Antibody mutations against PTS lactose/cellobiose transporter subunit IIA

The target is this subunit from Gammaproteobacteria: METNSVLDEEYLMNLLCQAGAAKSAAMDAIFKAREGSHSEALHQLQISDEIFKEVHKCQTELISMDEGKGKIQMTLILTHIQDHIMNGMLCKEIATELVELYRQCKEKQNA

The starting antibody Fv, with heavy and light chains each numbered sequentially: VH: EVQLVESGGGLVQPGGSLRLSCAASGFTSSFSFVHWVRQAPGKGLEWVASIRTDNSNTYYADSVKGRFTISADTSKNTAYLQMNSLRAEDTAVYYCARFEIDISEDYILKIYWGQGTLVTVSS VL: DIQMTQSPSSLSASVGDRVTITCRASQSIYLFLAWYQQKPGKAPKLLIYSLGTLQSGVPSRFSGSRSGTDFTLTISSLQPEDFATYYCQQFLRRPRTFGQGTKVEIK

Predicted starting complex, target first:
Amino acid sequence: METNSVLDEEYLMNLLCQAGAAKSAAMDAIFKAREGSHSEALHQLQISDEIFKEVHKCQTELISMDEGKGKIQMTLILTHIQDHIMNGMLCKEIATELVELYRQCKEKQNA
Amino acid sequence: EVQLVESGGGLVQPGGSLRLSCAASGFTSSFSFVHWVRQAPGKGLEWVASIRTDNSNTYYADSVKGRFTISADTSKNTAYLQMNSLRAEDTAVYYCARFEIDISEDYILKIYWGQGTLVTVSS
Amino acid sequence: DIQMTQSPSSLSASVGDRVTITCRASQSIYLFLAWYQQKPGKAPKLLIYSLGTLQSGVPSRFSGSRSGTDFTLTISSLQPEDFATYYCQQFLRRPRTFGQGTKVEIK
Repeated sequence: METNSVLDEEYLMNLLCQAGAAKSAAMDAIFKAREGSHSEALHQLQISDEIFKEVHKCQTELISMDEGKGKIQMTLILTHIQDHIMNGMLCKEIATELVELYRQCKEKQNA
Repeated sequence: EVQLVESGGGLVQPGGSLRLSCAASGFTSSFSFVHWVRQAPGKGLEWVASIRTDNSNTYYADSVKGRFTISADTSKNTAYLQMNSLRAEDTAVYYCARFEIDISEDYILKIYWGQGTLVTVSS
Repeated sequence: DIQMTQSPSSLSASVGDRVTITCRASQSIYLFLAWYQQKPGKAPKLLIYSLGTLQSGVPSRFSGSRSGTDFTLTISSLQPEDFATYYCQQFLRRPRTFGQGTKVEIK
């Protein structure tokens, strides 16, 4: 979690795959909810949420190291990572709403 | 389908040298790392060295730094581990592992392992 | 260096048992942890990375969880093919370090 590890290409690759894992969990939650497996859907949303919280801590450390003064060199790969993190967070927020929508739809079908 | 095949292991005396190869076949992405991981008989796994295959950045465990050199030949899709000044404690099965991000699958991590090659350092 | 302490070092279990394996990091690794399965004479096989991302072909009876720096691999109903040695590995920073392993044996 030092400046060296944040700028390391392997660390950046691993951070990108964390964001991918969190997005994958959010998408799987939608699938589980569509199949009627609501408790599994909520579990996948919890996984996605916990991963994004940890990814956000990594982003916060980058902001702290930069001090708003451009101390961190912004590379194309780092920008790409930020884009994927933001897209994944949006995906997780939407997945949360879709899981609830499917829950309500299934209850109406069973009621 | 990515397959990794290690070769170059064998019996060598202390102070000797060996060169291990890790040849990949099948699809490989440009954003990938090859790792060498070793396992002494009856023991656990130990990371040895890493290389980013497209820009040749290299990293070493302290136990092998200065004695081992990792390299890659992208034209042959092969990584190498040059092991010099071998010691008895280097005796192990050496695995290569390739870590890739599959950009066609939303940056999901893929990890491929070879079957290992045995290095025995004994007088 | 980040040390990974795995427990237990071995366990005996019967088919159908629920098995838990714990791996503790010596410092925060966020969620940069992977679980591997290794059978005798074979290379390790990745089961889970991050918190609970199962690799393709890994059965859903495998799951991962975390509390602080303590990570847990759970096998909900042990099958004959699950008798193996399991390793955790942190991939936050170099050197990449593994736990000592947990051998799961038939009772």

All structures and effects on binding here are computed, not measured.

1. Compared with the starting design, do heavy F31D and I101L improve binding? Result: No, predicted binding is on a par. D31 loses the ring's contact with target M13, while L101, still hydrophobic, holds target M13 and L16 and adds C17. These changes may offset each other. The starting design remains the working design.

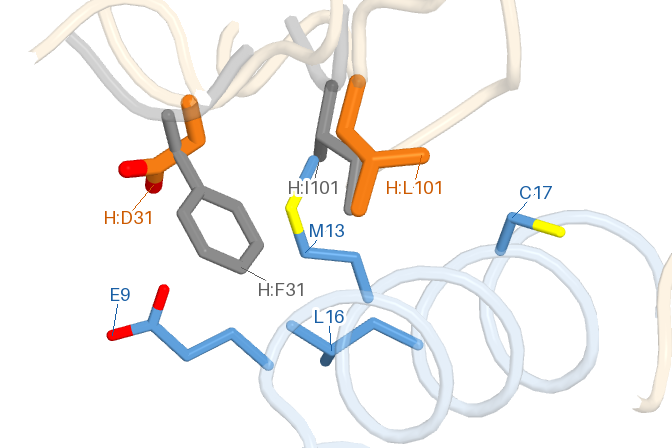
Heavy F31D and I101L near target M13, L16 and C17, with old side chains gray, new ones orange and target residues blue. Here and below, any dashes link polar atoms that lie close in one sampled model; some don't hold up in repeat predictions, and the text doesn't count them.

2. Imagine a variant differing only by light S28R and F32H. How would its affinity compare? Result: Predicted affinity is lower. S28 has no steady contact, but F32 lies against target N14, L15 and Q18, a patch that may suit histidine less well. The variant cannot be placed confidently, so its contacts are unknown. Neither mutation is kept.

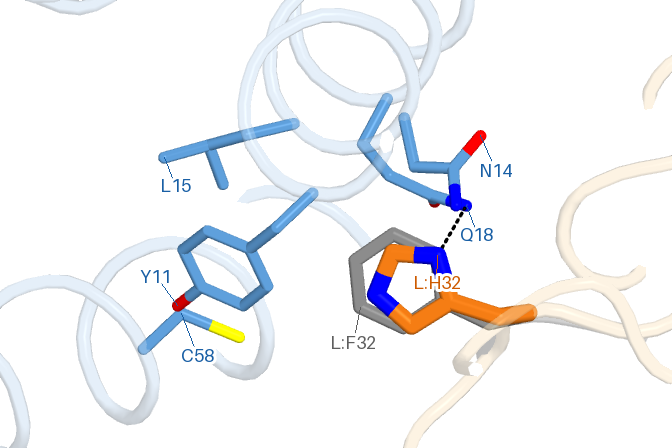
Light F32H beside target N14, L15 and Q18.

3. Do heavy F33N and light R93W give the target a stronger partner? Result: No, a weaker one is predicted. Heavy F33 spans target E9, E10 and M13, which a small polar asparagine would probably cover poorly, while light R93 has no stable contact to lose. Without a reliable model of the complex, the cause stays uncertain. Both are discarded.

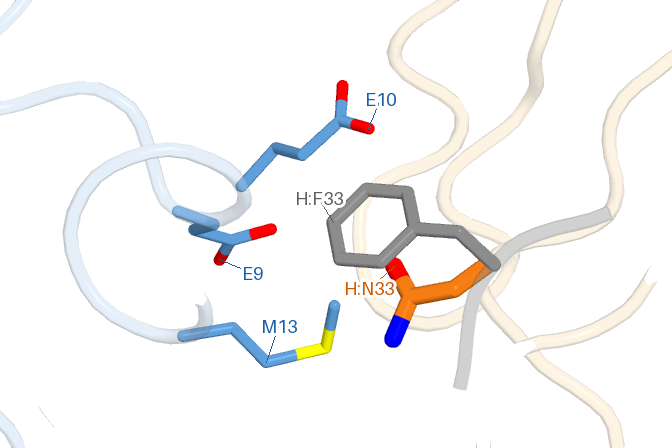
Heavy F33N, laid onto the earlier design's pose, near target E9, E10 and M13.

4. What happens to affinity with light S50Y and R94H? Result: Predicted affinity falls. S50 hydrogen-bonds to target Q18, and R94 forms salt bridges with target D8 and E10. Tyrosine may crowd the first site and mostly neutral histidine may weaken the second, though the variant's placement is too uncertain to tell. The working design stands.

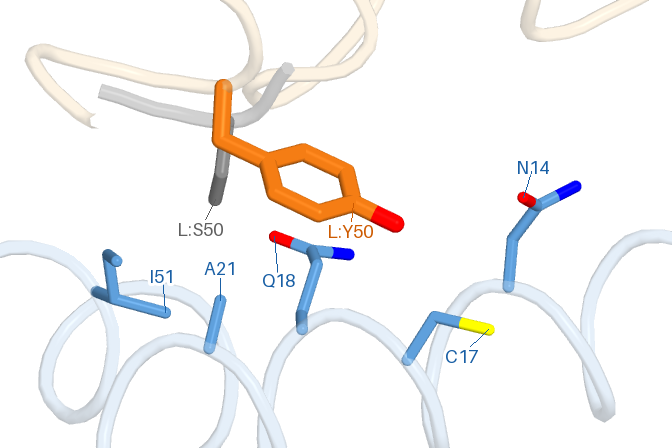
Light S50Y near target C17, Q18 and A21.

5. Judge the variant with light Y30S and R93K: does binding drop? Result: No, it is predicted to hold steady. Y30 rests on target E54, K57 and C58 and hydrogen-bonds to E61. Serine trades all this for a hydrogen bond to E54, which may compensate. K93, like the arginine, stays off the target. Neither mutation is adopted.

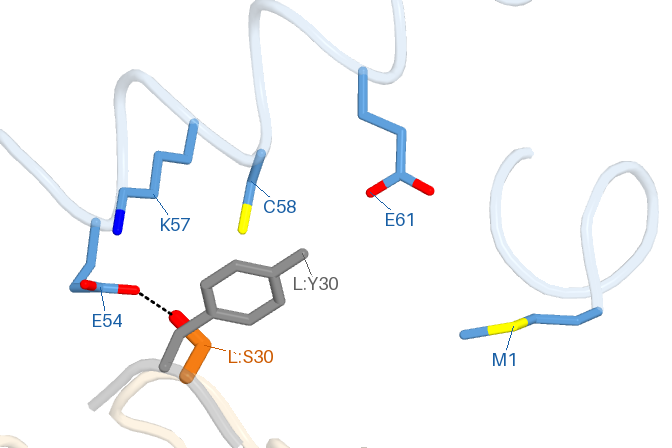
Light Y30S with target E54, K57, C58 and E61.

6. Are light R94K and R96Y favourable for binding? Result: Yes, strongly so in the prediction. K94 preserves the salt bridges to target D8 and E10 and also packs against D8. Y96 gives up arginine's salt bridge to E10 and only grazes E10 and target N14. One positive charge may be enough here, but the contacts do not fully explain so large a gain. This variant becomes the working design.

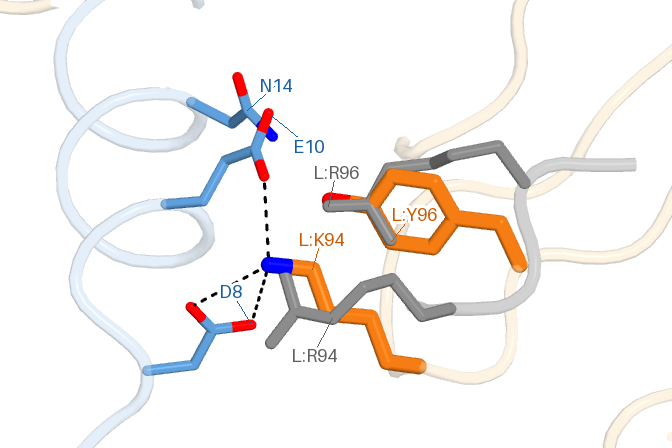
Light R94K and R96Y facing target D8, E10 and N14.

7. Against the working design, do heavy E100Q and D106G improve binding? Result: Yes, predicted binding improves. Neither original residue holds the target, and afterwards only Q100 brushes target M13. Light L31 and Y49 gain hydrogen bonds to target Q18 and the C17 backbone, respectively, while Y49 loses one to the N14 backbone. Shedding negative charge near an acidic surface, or reshaping CDR-H3, may help. Both mutations carry forward.

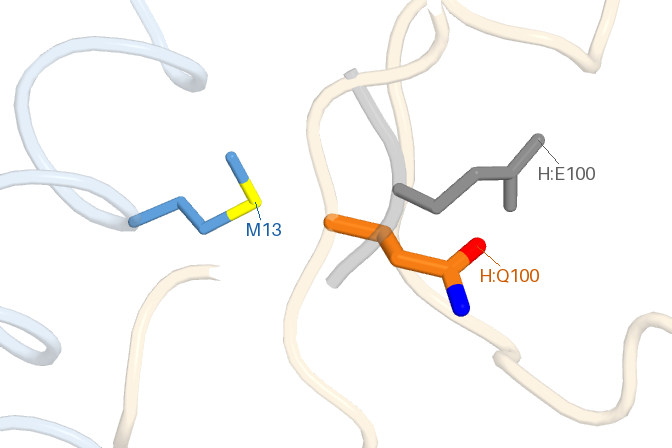
Heavy E100Q next to target M13.

8. Suppose the working design carries heavy Y107F and light F91T. How does its affinity compare? Result: It is computed to be lower. Heavy F107 still packs against target L16 and H84 and adds H80, but lacks the hydroxyl that bonded to H84. Light T91 barely reaches target N14, losing both packing and a backbone hydrogen bond. Either loss could matter, and both mutations are dropped.

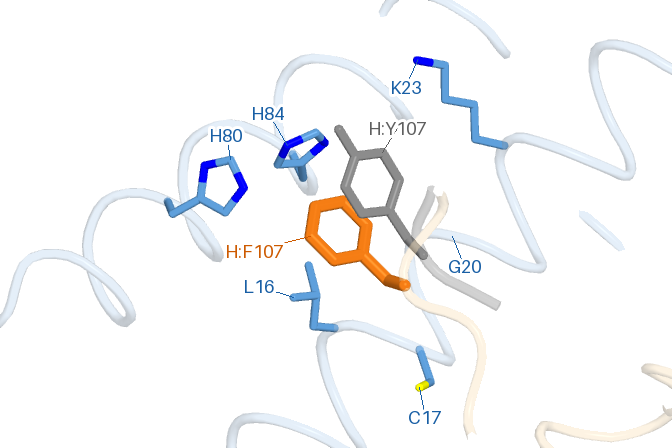
Heavy Y107F among target L16, H80 and H84.

9. Would heavy F31L and light Y30G make a stronger partner? Result: No, the model gives a weaker one. Heavy L31 retains contact with target M13 and I77. Light G30 loses target K57, C58 and the hydrogen bond to E61, merely skimming E54. Unlike serine in variant 5, glycine offers no replacement bond, a plausible but unproven cause. The working design is unchanged.

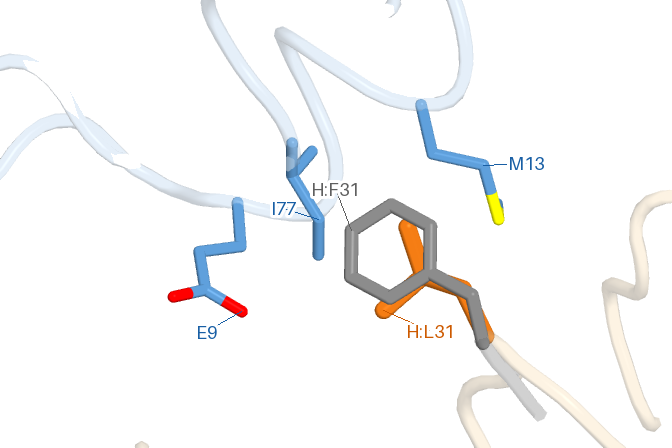
Heavy F31L beside target M13 and I77.

10. How does affinity respond to heavy F33L and F99V? Result: Predicted affinity falls sharply. L33 keeps target E10 but loses E9 and M13, and V99 loses the ring's faint contact with E10 and M13. Heavy H35 also loses its hydrogen bond to E10. The smaller side chains probably leave this patch underfilled. Neither is retained.

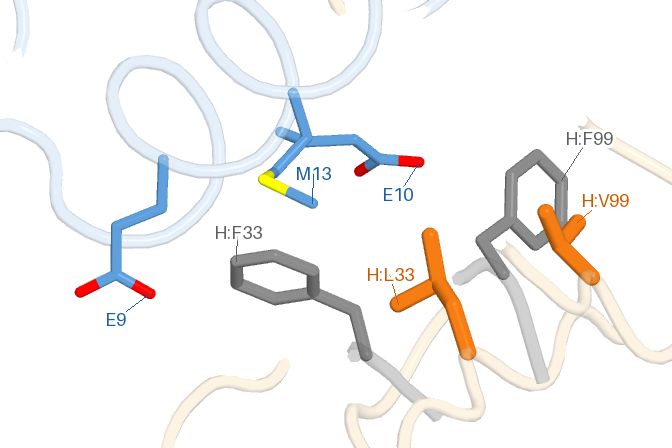
Heavy F33L and F99V near target E9, E10 and M13.

11. Consider light Y49F with R93L: does binding drop? Result: Yes, a drop is predicted. Framework residue F49 cannot hydrogen-bond to the target's C17 backbone, and packs on C17 and Q18 instead of C17 and A21. L93 picks up target S5, but light Y30 and F91 lose hydrogen bonds to target E61 and N14. These polar losses may outweigh the new packing. The variant is set aside.

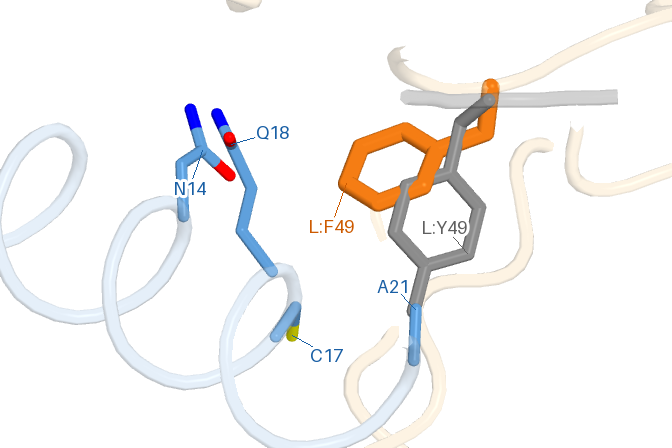
Light Y49F alongside target C17, Q18 and A21.

12. Do heavy I108A and light F91Q favour binding? Result: Yes, the pair is predicted to be favourable. Heavy I108 only grazes target C17, G20, A21 and S24, and alanine grazes just C17. Light Q91 loses the ring's packing on target N14 but, unlike threonine in variant 8, keeps the backbone hydrogen bond. Heavy Y107 gains contact with target H80, so trimming its neighbour may let the loop settle. Both mutations join the working design.

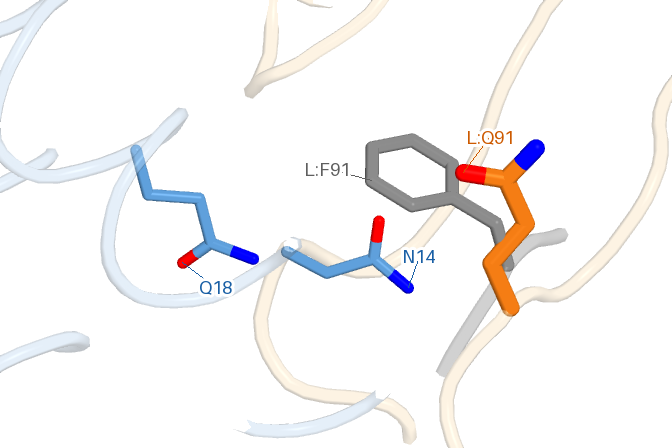
Light F91Q near target N14 and Q18.

13. Is binding improved by light F32H and L92M? Result: No, predicted binding declines steeply. F32 covers target Y11, N14, Q18 and C58, whereas H32 packs only on Y11 and hydrogen-bonds to Q18. M92 touches Y11 just as leucine does. Together with variant 2, this suggests that broad nonpolar coverage matters at light 32, although F32H is never tested alone. The working design stays.

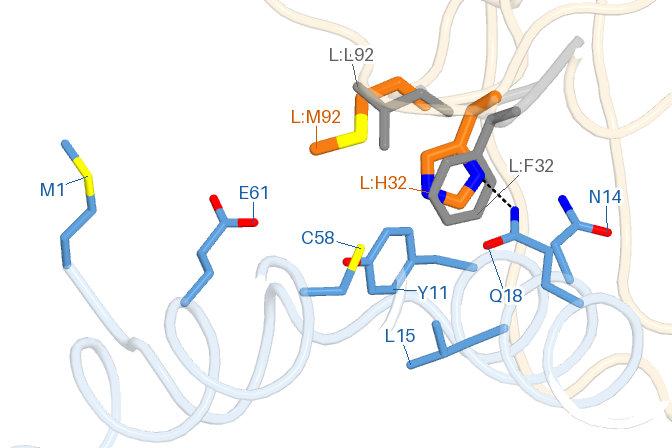
Light F32H and L92M around target Y11, N14, Q18 and C58.

14. Picture a variant with heavy A108P and light S50L. How would its affinity compare? Result: Far lower affinity is predicted. Heavy A108 barely meets target C17, and light S50 sits against target Q18. Proline could distort CDR-H3, and leucine, like tyrosine in variant 4, could be too bulky. No dependable structure emerges to test either idea, and both mutations are rejected.

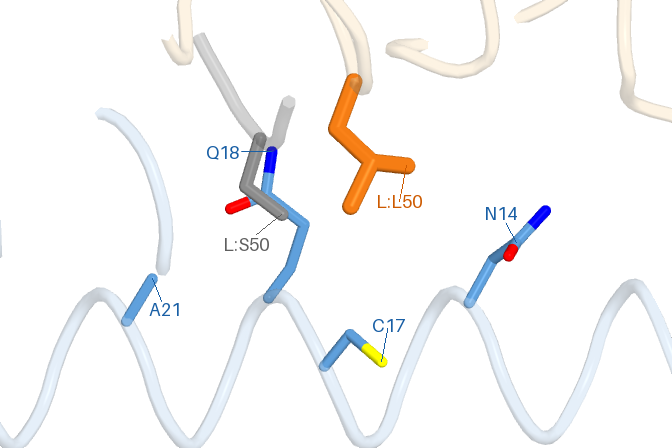
Light S50L close to target C17, Q18 and A21.

The best design is variant 12, carrying heavy E100Q, D106G and I108A and light F91Q, R94K and R96Y. It has a confidently modelled interface and is predicted to bind far better than the start: VH: EVQLVESGGGLVQPGGSLRLSCAASGFTSSFSFVHWVRQAPGKGLEWVASIRTDNSNTYYADSVKGRFTISADTSKNTAYLQMNSLRAEDTAVYYCARFQIDISEGYALKIYWGQGTLVTVSS VL: DIQMTQSPSSLSASVGDRVTITCRASQSIYLFLAWYQQKPGKAPKLLIYSLGTLQSGVPSRFSGSRSGTDFTLTISSLQPEDFATYYCQQQLRKPYTFGQGTKVEIK

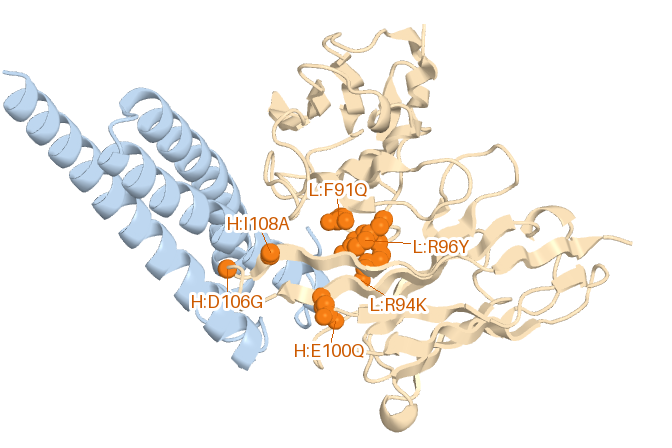
The whole final complex, target pale blue and binder pale orange, with side chains that differ from the start as orange spheres.

What does this target want from a binder? Since mutations always come in pairs, preferences at single positions are inferences. The predictions favour positive charges facing its acidic residues: light K94 at D8 and E10, heavy R52 at E9, and light R66 at E50 and E54. Beside light K94, they favour tyrosine at light 96, which ends up packing on target E10 and hydrogen-bonding to N14.

They also favour aromatic rings on the target's helices: heavy F33 over E9, E10 and M13, light F32 over Y11, N14, Q18 and C58, and heavy Y107 at L16, with its hydroxyl available to H80 and H84. Hydrophobic heavy I101 and L109 cover target C17, and light 91 does best with its backbone bond to target N14 intact.

The predictions argue against shrinking the rings at heavy 33 and 99, placing histidine at light 32, adding bulk at light 50, or stripping the hydroxyls from heavy Y107 and light Y49. In CDR-H3, they favour neutral residues at 100 and 106, and alanine over isoleucine or proline at 108.